Scientist: How does a small binder grip a surface where oily and aromatic side chains lie among charged ones? It has to cover the former without stranding the latter away from water. Our target is a SCAN box domain-containing protein from Denticeps clupeoides.

The target sequence is: MSLADEFIQSPSYELLSRCTKDNLLYIAENYAIDLTSEDKKLKESLFKAVEPYRQKFRRLSKTDRITYVEFAREKENLFDRWCTSEHVTSREQLRELVLLEEFKNCVPDAVATYLHDRQVTTLAQAAVCADQYALTHKSVFVPFSSSPSRCIRS

The starting minibinder, our first baseline, is: SREIIEAIKKYGGGLFAILPQEALTPPVTRAFIRIILLSIDSDFSQEQILEKMRRYLPRDAYREFMRRYDSLSPEQQEEAFRQYQRFIRRLQ

Predicted starting complex, target first:
């Protein structure tokens, strides 16, 4: 159980005093802190924290500075943080998260960016939106060369 | 009082510990987390932090906080603020 999870379960000043910025951002997501125009900088910080966990998870590679055990633990931690930030609490929600992420990794960057901008949340929605993009943006279509390279990366 | 001062010294969040542990209800806790995160991105003065307390804390919690805060000497109030600032700097 992480420090942040302990705080959410049983709030205390002792736990609060030990929290890192990442712990606090995780707690803030769980409290559904509503951002206002006055809180614009907080909203940007929360967005950066959620997006960095996804990006950090996907970009984390084994280096000589860490062991395989440490690498696995950090990969797992980043994955758990990402799932929490997406409010994943069930097998079905996890399935949707993973399928949607894999879909985005298998499409051309222009399509993936379009899907991100549209804030799609399901695979079905993503597929429909991607088809609509393809119909309205008749650029050179090279599905094999674009898709496989994205699917292999970790 | 003495209990308030001991809590401030013991906990890195200093200023928030003016309210007792049992006051950490979900609305109070949410307000504190919001104020801390806003403080990370801005250098708020003591007066600005107290205004954030007024804005975000539930009314009853704010009144109790201010009652306790006002019972402290100016030196003790400043020390609570310094403890809070130290806590915020650690988070930056």
């Amino acid at each position: 159980m992480s420090l942040a999870d302990e705080f959410i379960q049983s709030p205390s000043y002792e736990l609060l005093s030990r929290c890192t910025k990442d712990n606090l951002l995780y707690i803030a997501e769980n409290y559904a802190i509503d951002l206002t125009s006055e809180d614009k900088k907080l909203k940007e910080s929360l967005f950066k924290a959620v997006e960095p966990y996804r990006q950090k998870f996907r970009r984390l590679s084994k280096t000589d500075r860490i062991t395989y055990v440490e690498f696995a633990r950090e990969k797992e931690n980043l994955f758990d943080r990402w799932c929490t930030s997406e409010h994943v609490t069930s097998r079905e929600q996890l399935r949707e998260l993973v399928l949607l992420e894999e879909f985005k990794n298998c499409v051309p960057d222009a399509v993936a960016t379009y899907l991100h901008d549209r804030q799609v949340t399901t695979l079905a929605q993503a597929a429909v939106c991607a088809d609509q993009y393809a119909l309205t943006h008749k650029s050179v279509f090279v599905p094999f060369s674009s898709s496989p390279s994205r699917c292999i990366r970790s | 009082s003495r209990e308030i001062i001991e809590a401030i010294k013991k906990y890195g969040g200093g200023l928030f510990a003016i309210l007792p542990q049992e006051a950490l209800t979900p609305p109070v806790t949410r307000a504190f987390i919001r104020i801390i995160l806003l403080s990370i991105d801005s250098d708020f003065s003591q007066e600005q932090i107290l205004e954030k307390m007024r804005r975000y804390l539930p009314r009853d919690a704010y009144r109790e906080f201010m009652r306790r805060y006002d019972s402290l000497s100016p030196e003790q109030q400043e020390e609570a603020f310094r403890q809070y600032q130290r806590f915020i700097r650690r988070l930056q």

Colleague: Every structure here is computed, as is every verdict on whether binding rises, falls or holds; nothing is measured.

Scientist: What happens with Arg34Asn+Leu37Lys in the binder's second helix?

Colleague: Arg34 rests on target Ile33 and hydrogen-bonds to the backbone of target Asp34, while Leu37 meets target Leu25 and Leu42. The pair is predicted to be severely damaging, and no reliable bound arrangement emerges. Putting a charge among leucines is probably costly, though the shorter asparagine may contribute too.

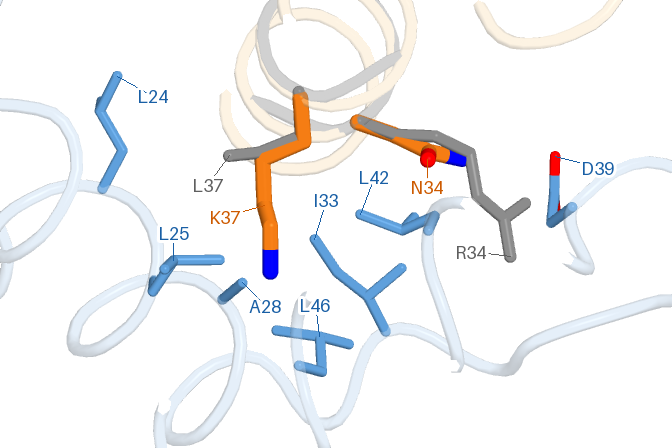
Arg34Asn+Leu37Lys near target Leu25, Ile33 and Leu42, with old side chains gray, new ones orange and target residues blue. The close-ups each come from a single predicted structure, whose polar contacts are dashed; the text goes by what most predictions agree on, which may be fewer bonds.

Scientist: And Gly12Phe+Ile33Gly?

Colleague: Binder Gly12, in a loop, grazes target Ser17. Binder Ile33 nestles against target Phe7, Ile27, Ala28, Tyr31 and Ile33. The calculation strongly disfavors this variant, leaving its placement uncertain. Glycine could empty a hydrophobic pocket and loosen the helix, or phenylalanine could crowd the loop.

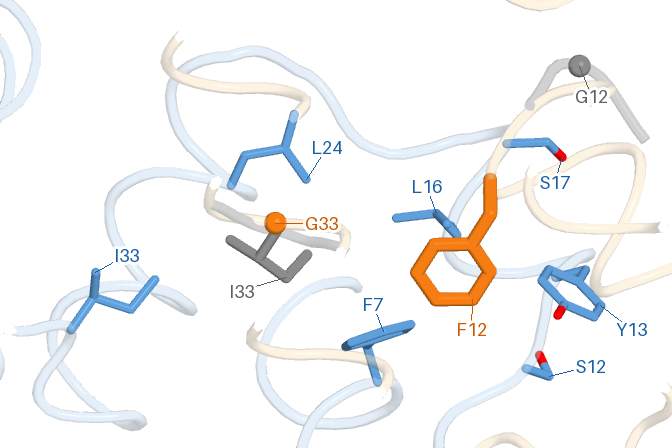
Gly12Phe+Ile33Gly with target Phe7, Tyr13, Ser17 and Ile33.

Scientist: What about Arg90Lys, in the fifth helix?

Colleague: Arg90 donates hydrogen bonds to the backbone of target Ser17 and Cys19. Lysine is predicted to be tolerated, and the baseline stays. It only brushes Ser17, so those bonds appear dispensable.

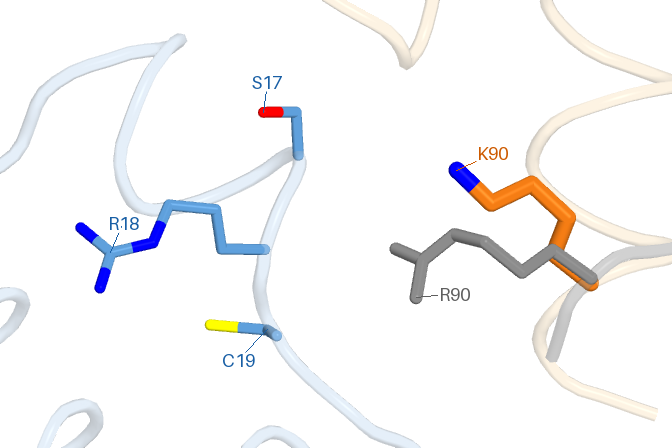
Arg90Lys beside target Ser17, Arg18 and Cys19.

Scientist: Next door, how does Leu91Phe fare?

Colleague: Leu91 lies against target Thr20 and Leu24. Predicted binding hardly changes. The ring also reaches target Lys21, but binder Phe32, Leu37 and Ile40 lose contact with target Tyr13, Leu25 and Lys21, respectively, which may cancel the gain.

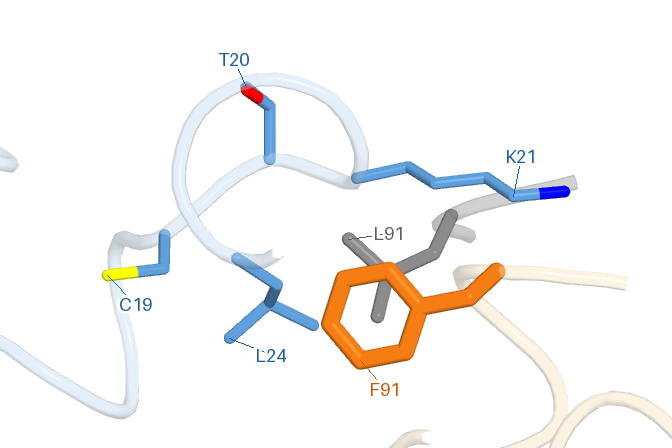
Leu91Phe with target Thr20, Lys21 and Leu24.

Scientist: Take Tyr11Arg+Ile36Arg.

Colleague: Tyr11, in the first helix, leans on target Tyr13 and Glu14; Ile36, in the second, touches target Leu16. This variant is expected to be a weaker binder. Arg11 keeps only Tyr13, while Arg36 contacts target Leu16 and Leu24 and bonds to the Leu16 backbone. Binder Ile33 and Arg90 also lose contacts. Losing the ring or placing charge against leucines could each be responsible.

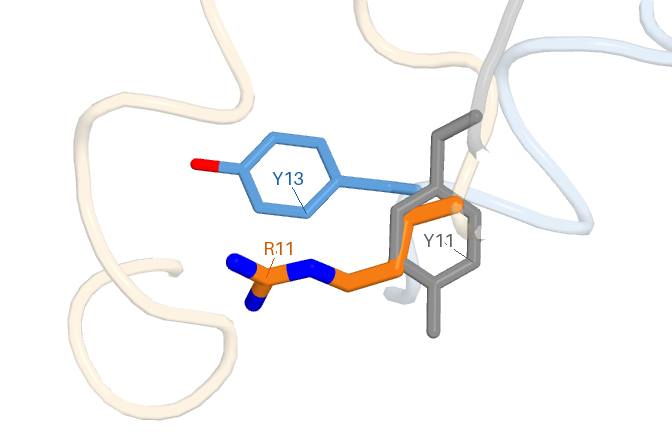
The Tyr11Arg substitution beside target Tyr13.

Scientist: What does Asp41Glu do?

Colleague: Binder Asp41, on the second helix, scarcely reaches target Lys41 and Leu42. The calculation is indifferent to the change. The longer glutamate forms a salt bridge with target Lys21 and rests on Leu42, but the ion pair may barely repay the water it displaces.

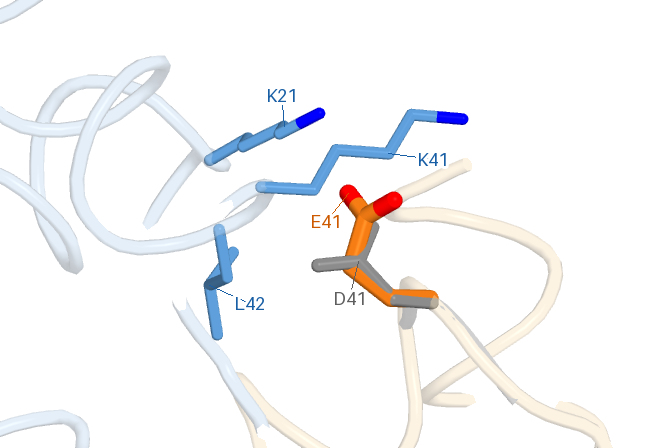
Asp41Glu with target Lys21, Lys41 and Leu42.

Scientist: And its neighbor, Ile40Glu?

Colleague: Ile40 sits against target Lys21. Glutamate is predicted to be tolerated, without being carried forward. It pairs with target Lys43, and binder Tyr11, Glu51 and Tyr56 pick up contacts. Why these bring no net gain is unclear.

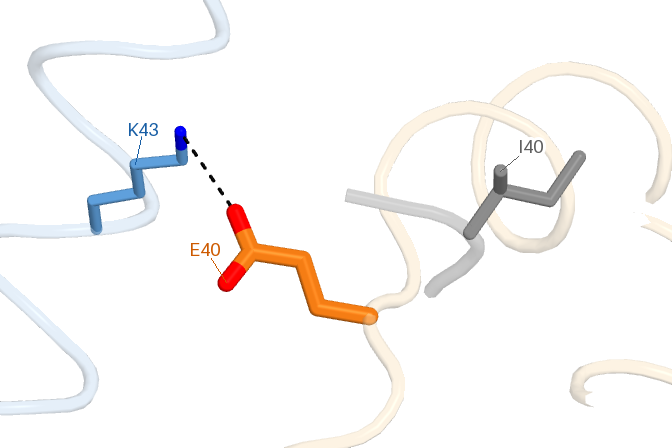
Ile40Glu beside target Lys43.

Scientist: What about Arg34Lys?

Colleague: Arg34 still has its contact with target Ile33 and its bond to the Asp34 backbone. Lysine is favored by the calculation and enters the baseline. It preserves both interactions and adds target Leu35 as the binder shifts, although binder Ile33 leaves target Tyr31. A slimmer tip on a long, positive side chain may fit this edge better.

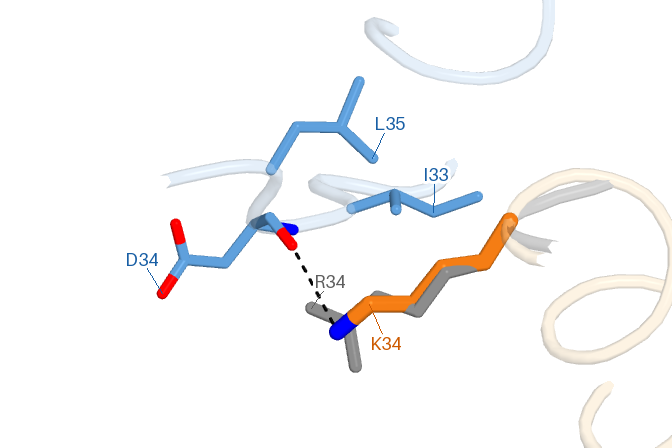
Arg34Lys with target Ile33, Asp34 and Leu35.

Scientist: On that baseline, how does Tyr11Arg+Phe87Val do?

Colleague: Tyr11 covers target Tyr13 and Glu14, and Phe87, in the fifth helix, touches target Ser17. The combination is predicted to be damaging. The binder moves, Arg11 again retains only Tyr13, and Val87 makes no lasting contact. Both setbacks involving Arg11 cast suspicion on it, but neither isolates it.

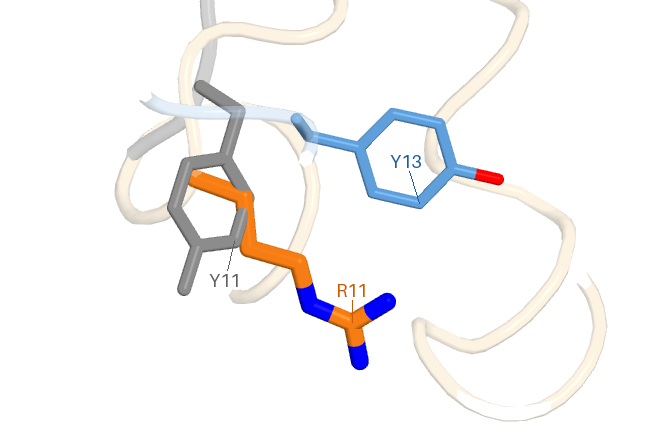
The Tyr11Arg substitution next to target Tyr13.

Scientist: And Glu51Asp, in the third helix?

Colleague: Glu51 has no persistent partner on the target. Binding is expected to stay about the same. The binder's position changes, but aspartate finds no partner either, so shortening this acid probably sacrifices little.

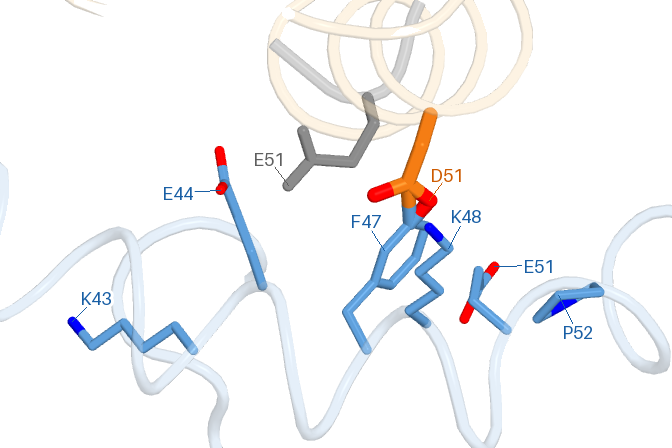
Glu51Asp with target Lys43, Phe47 and Lys48.

Scientist: What comes of Gly13Leu?

Colleague: Binder Gly13 sits in the loop after the first helix, without a consistent target contact. The variant is expected to be a stronger binder and becomes the baseline. Leucine settles against target Tyr13, Leu16 and Ser17, plausibly covering hydrophobic surface that glycine leaves open. As the binder readjusts, its Ile33 regains target Tyr31, while its Ala17 and Phe87 release target Tyr13 and Ser17.

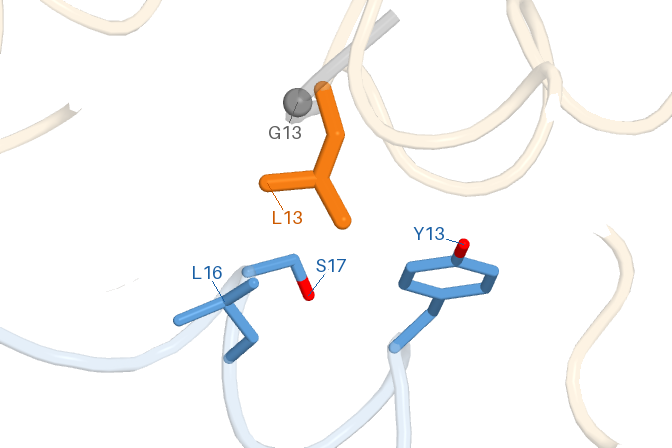
Gly13Leu with target Tyr13, Leu16 and Ser17.

Scientist: How about Tyr11His+Leu38Lys?

Colleague: Tyr11 still meets target Tyr13 and Glu14, and Leu38, on the second helix, touches target Leu42. Together they are predicted to be tolerated, so the baseline holds. Histidine keeps both partners, suggesting that another flat ring can serve. Lys38 has no stable target contact, perhaps escaping into water, and binder Ile33 loses target Tyr31.

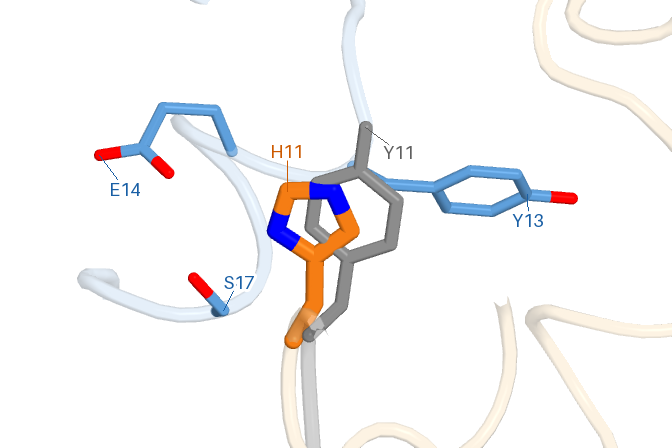
The Tyr11His substitution with target Tyr13, Glu14 and Ser17.

Scientist: What does the calculation make of Tyr56Arg?

Colleague: Tyr56, in the third helix, just skims target Glu38. Arginine is neither favored nor disfavored. It remains equally marginal, so opposite charges that hardly meet seem to offer little.

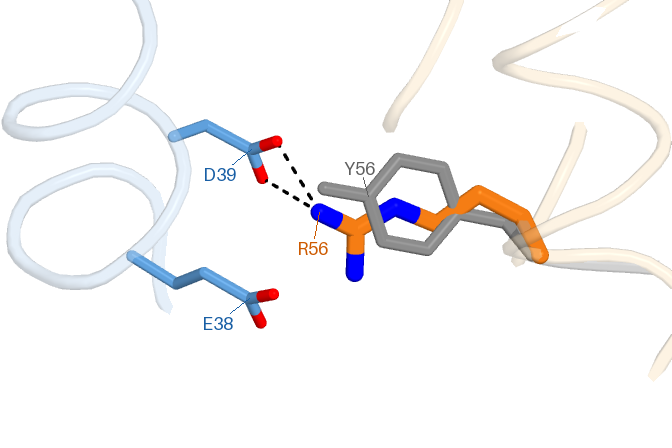
Tyr56Arg near target Glu38 and Asp39.

Scientist: And Thr29Val+Lys52Met?

Colleague: Thr29, on the second helix, contacts target Phe7, Pro11 and Tyr31; Lys52, on the third, has no regular partner. The pair is predicted to be advantageous and joins the baseline. Valine keeps the same neighbors with a methyl replacing the hydroxyl, and methionine reaches target Leu46. The binder shifts: its Lys34 gains target Leu35 and Asp39, its Leu38 gains Leu35, and its Ile33 loses Phe7 and Tyr31. Both substitutions plausibly suit nonpolar surroundings, but the credit cannot be divided.

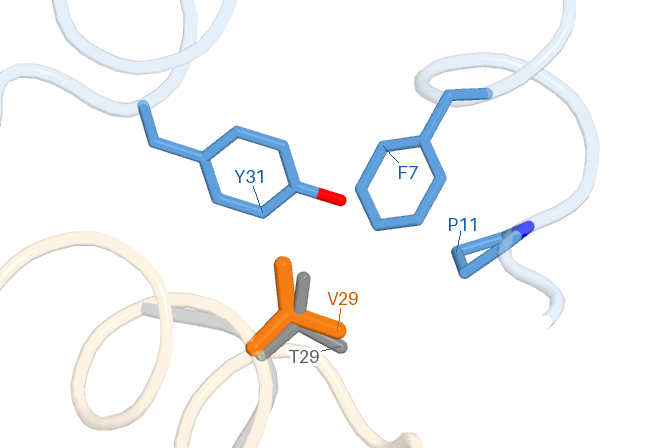
The Thr29Val substitution with target Phe7, Pro11 and Tyr31.

Scientist: What about Ile49Leu?

Colleague: Ile49, in the third helix, does not steadily engage the target. The swap is predicted to be neutral and is not kept. Leucine stays uninvolved too, and binder Gln21 slipping off target Ser12 has no evident cost.

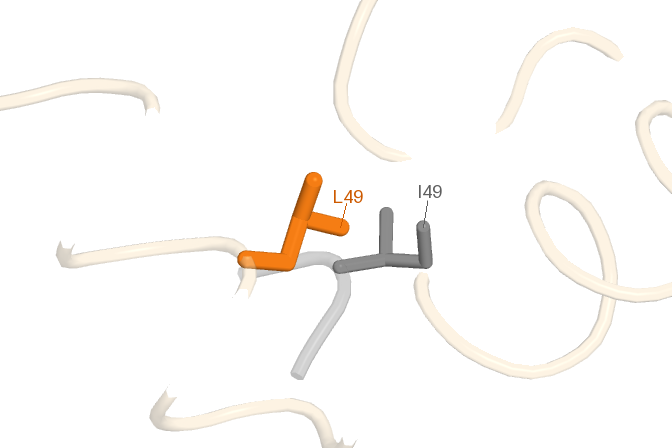
Ile49Leu, with no target residue close enough to draw.

Scientist: Which design comes out best overall?

Colleague: The one carrying Gly13Leu+Thr29Val+Arg34Lys+Lys52Met. It is expected to be a much stronger binder than the start, with a confidently modelled interface.

Its sequence is: SREIIEAIKKYGLGLFAILPQEALTPPVVRAFIKIILLSIDSDFSQEQILEMMRRYLPRDAYREFMRRYDSLSPEQQEEAFRQYQRFIRRLQ

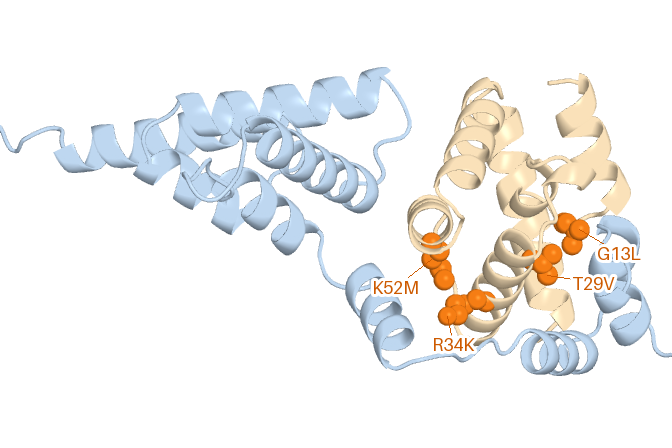
The final complex, with target pale blue, binder pale orange and side chains differing from the start as orange spheres.

Scientist: So what does this target want from a binder?

Colleague: The predictions favor broad nonpolar coverage. Around target Tyr13, that means leucine at binder position 13, probably a ring at 11, and the backbone hydrogen bonds from binder Phe16 and Leu19. Along the second helix, binder Val29, Ile33, Ile36 and Leu37 cover the patch formed by target Phe7, Leu16, Leu25, Ile27, Ala28 and Tyr31. Binder Met52, favored together with Val29, extends coverage to target Leu46. At binder position 34 they favor lysine, which ultimately bonds to the target's Asp34 backbone and forms a salt bridge with its Asp39.

Extra salt bridges from binder positions 40 and 41 bring no predicted gain. The predictions caution against arginine at 11 or 36, lysine at 37, glycine at 33, asparagine at 34, phenylalanine at 12 and valine at 87, though each appears only in a pair. Above all, they suggest keeping the hydrophobic center filled and leaving charges at its edge.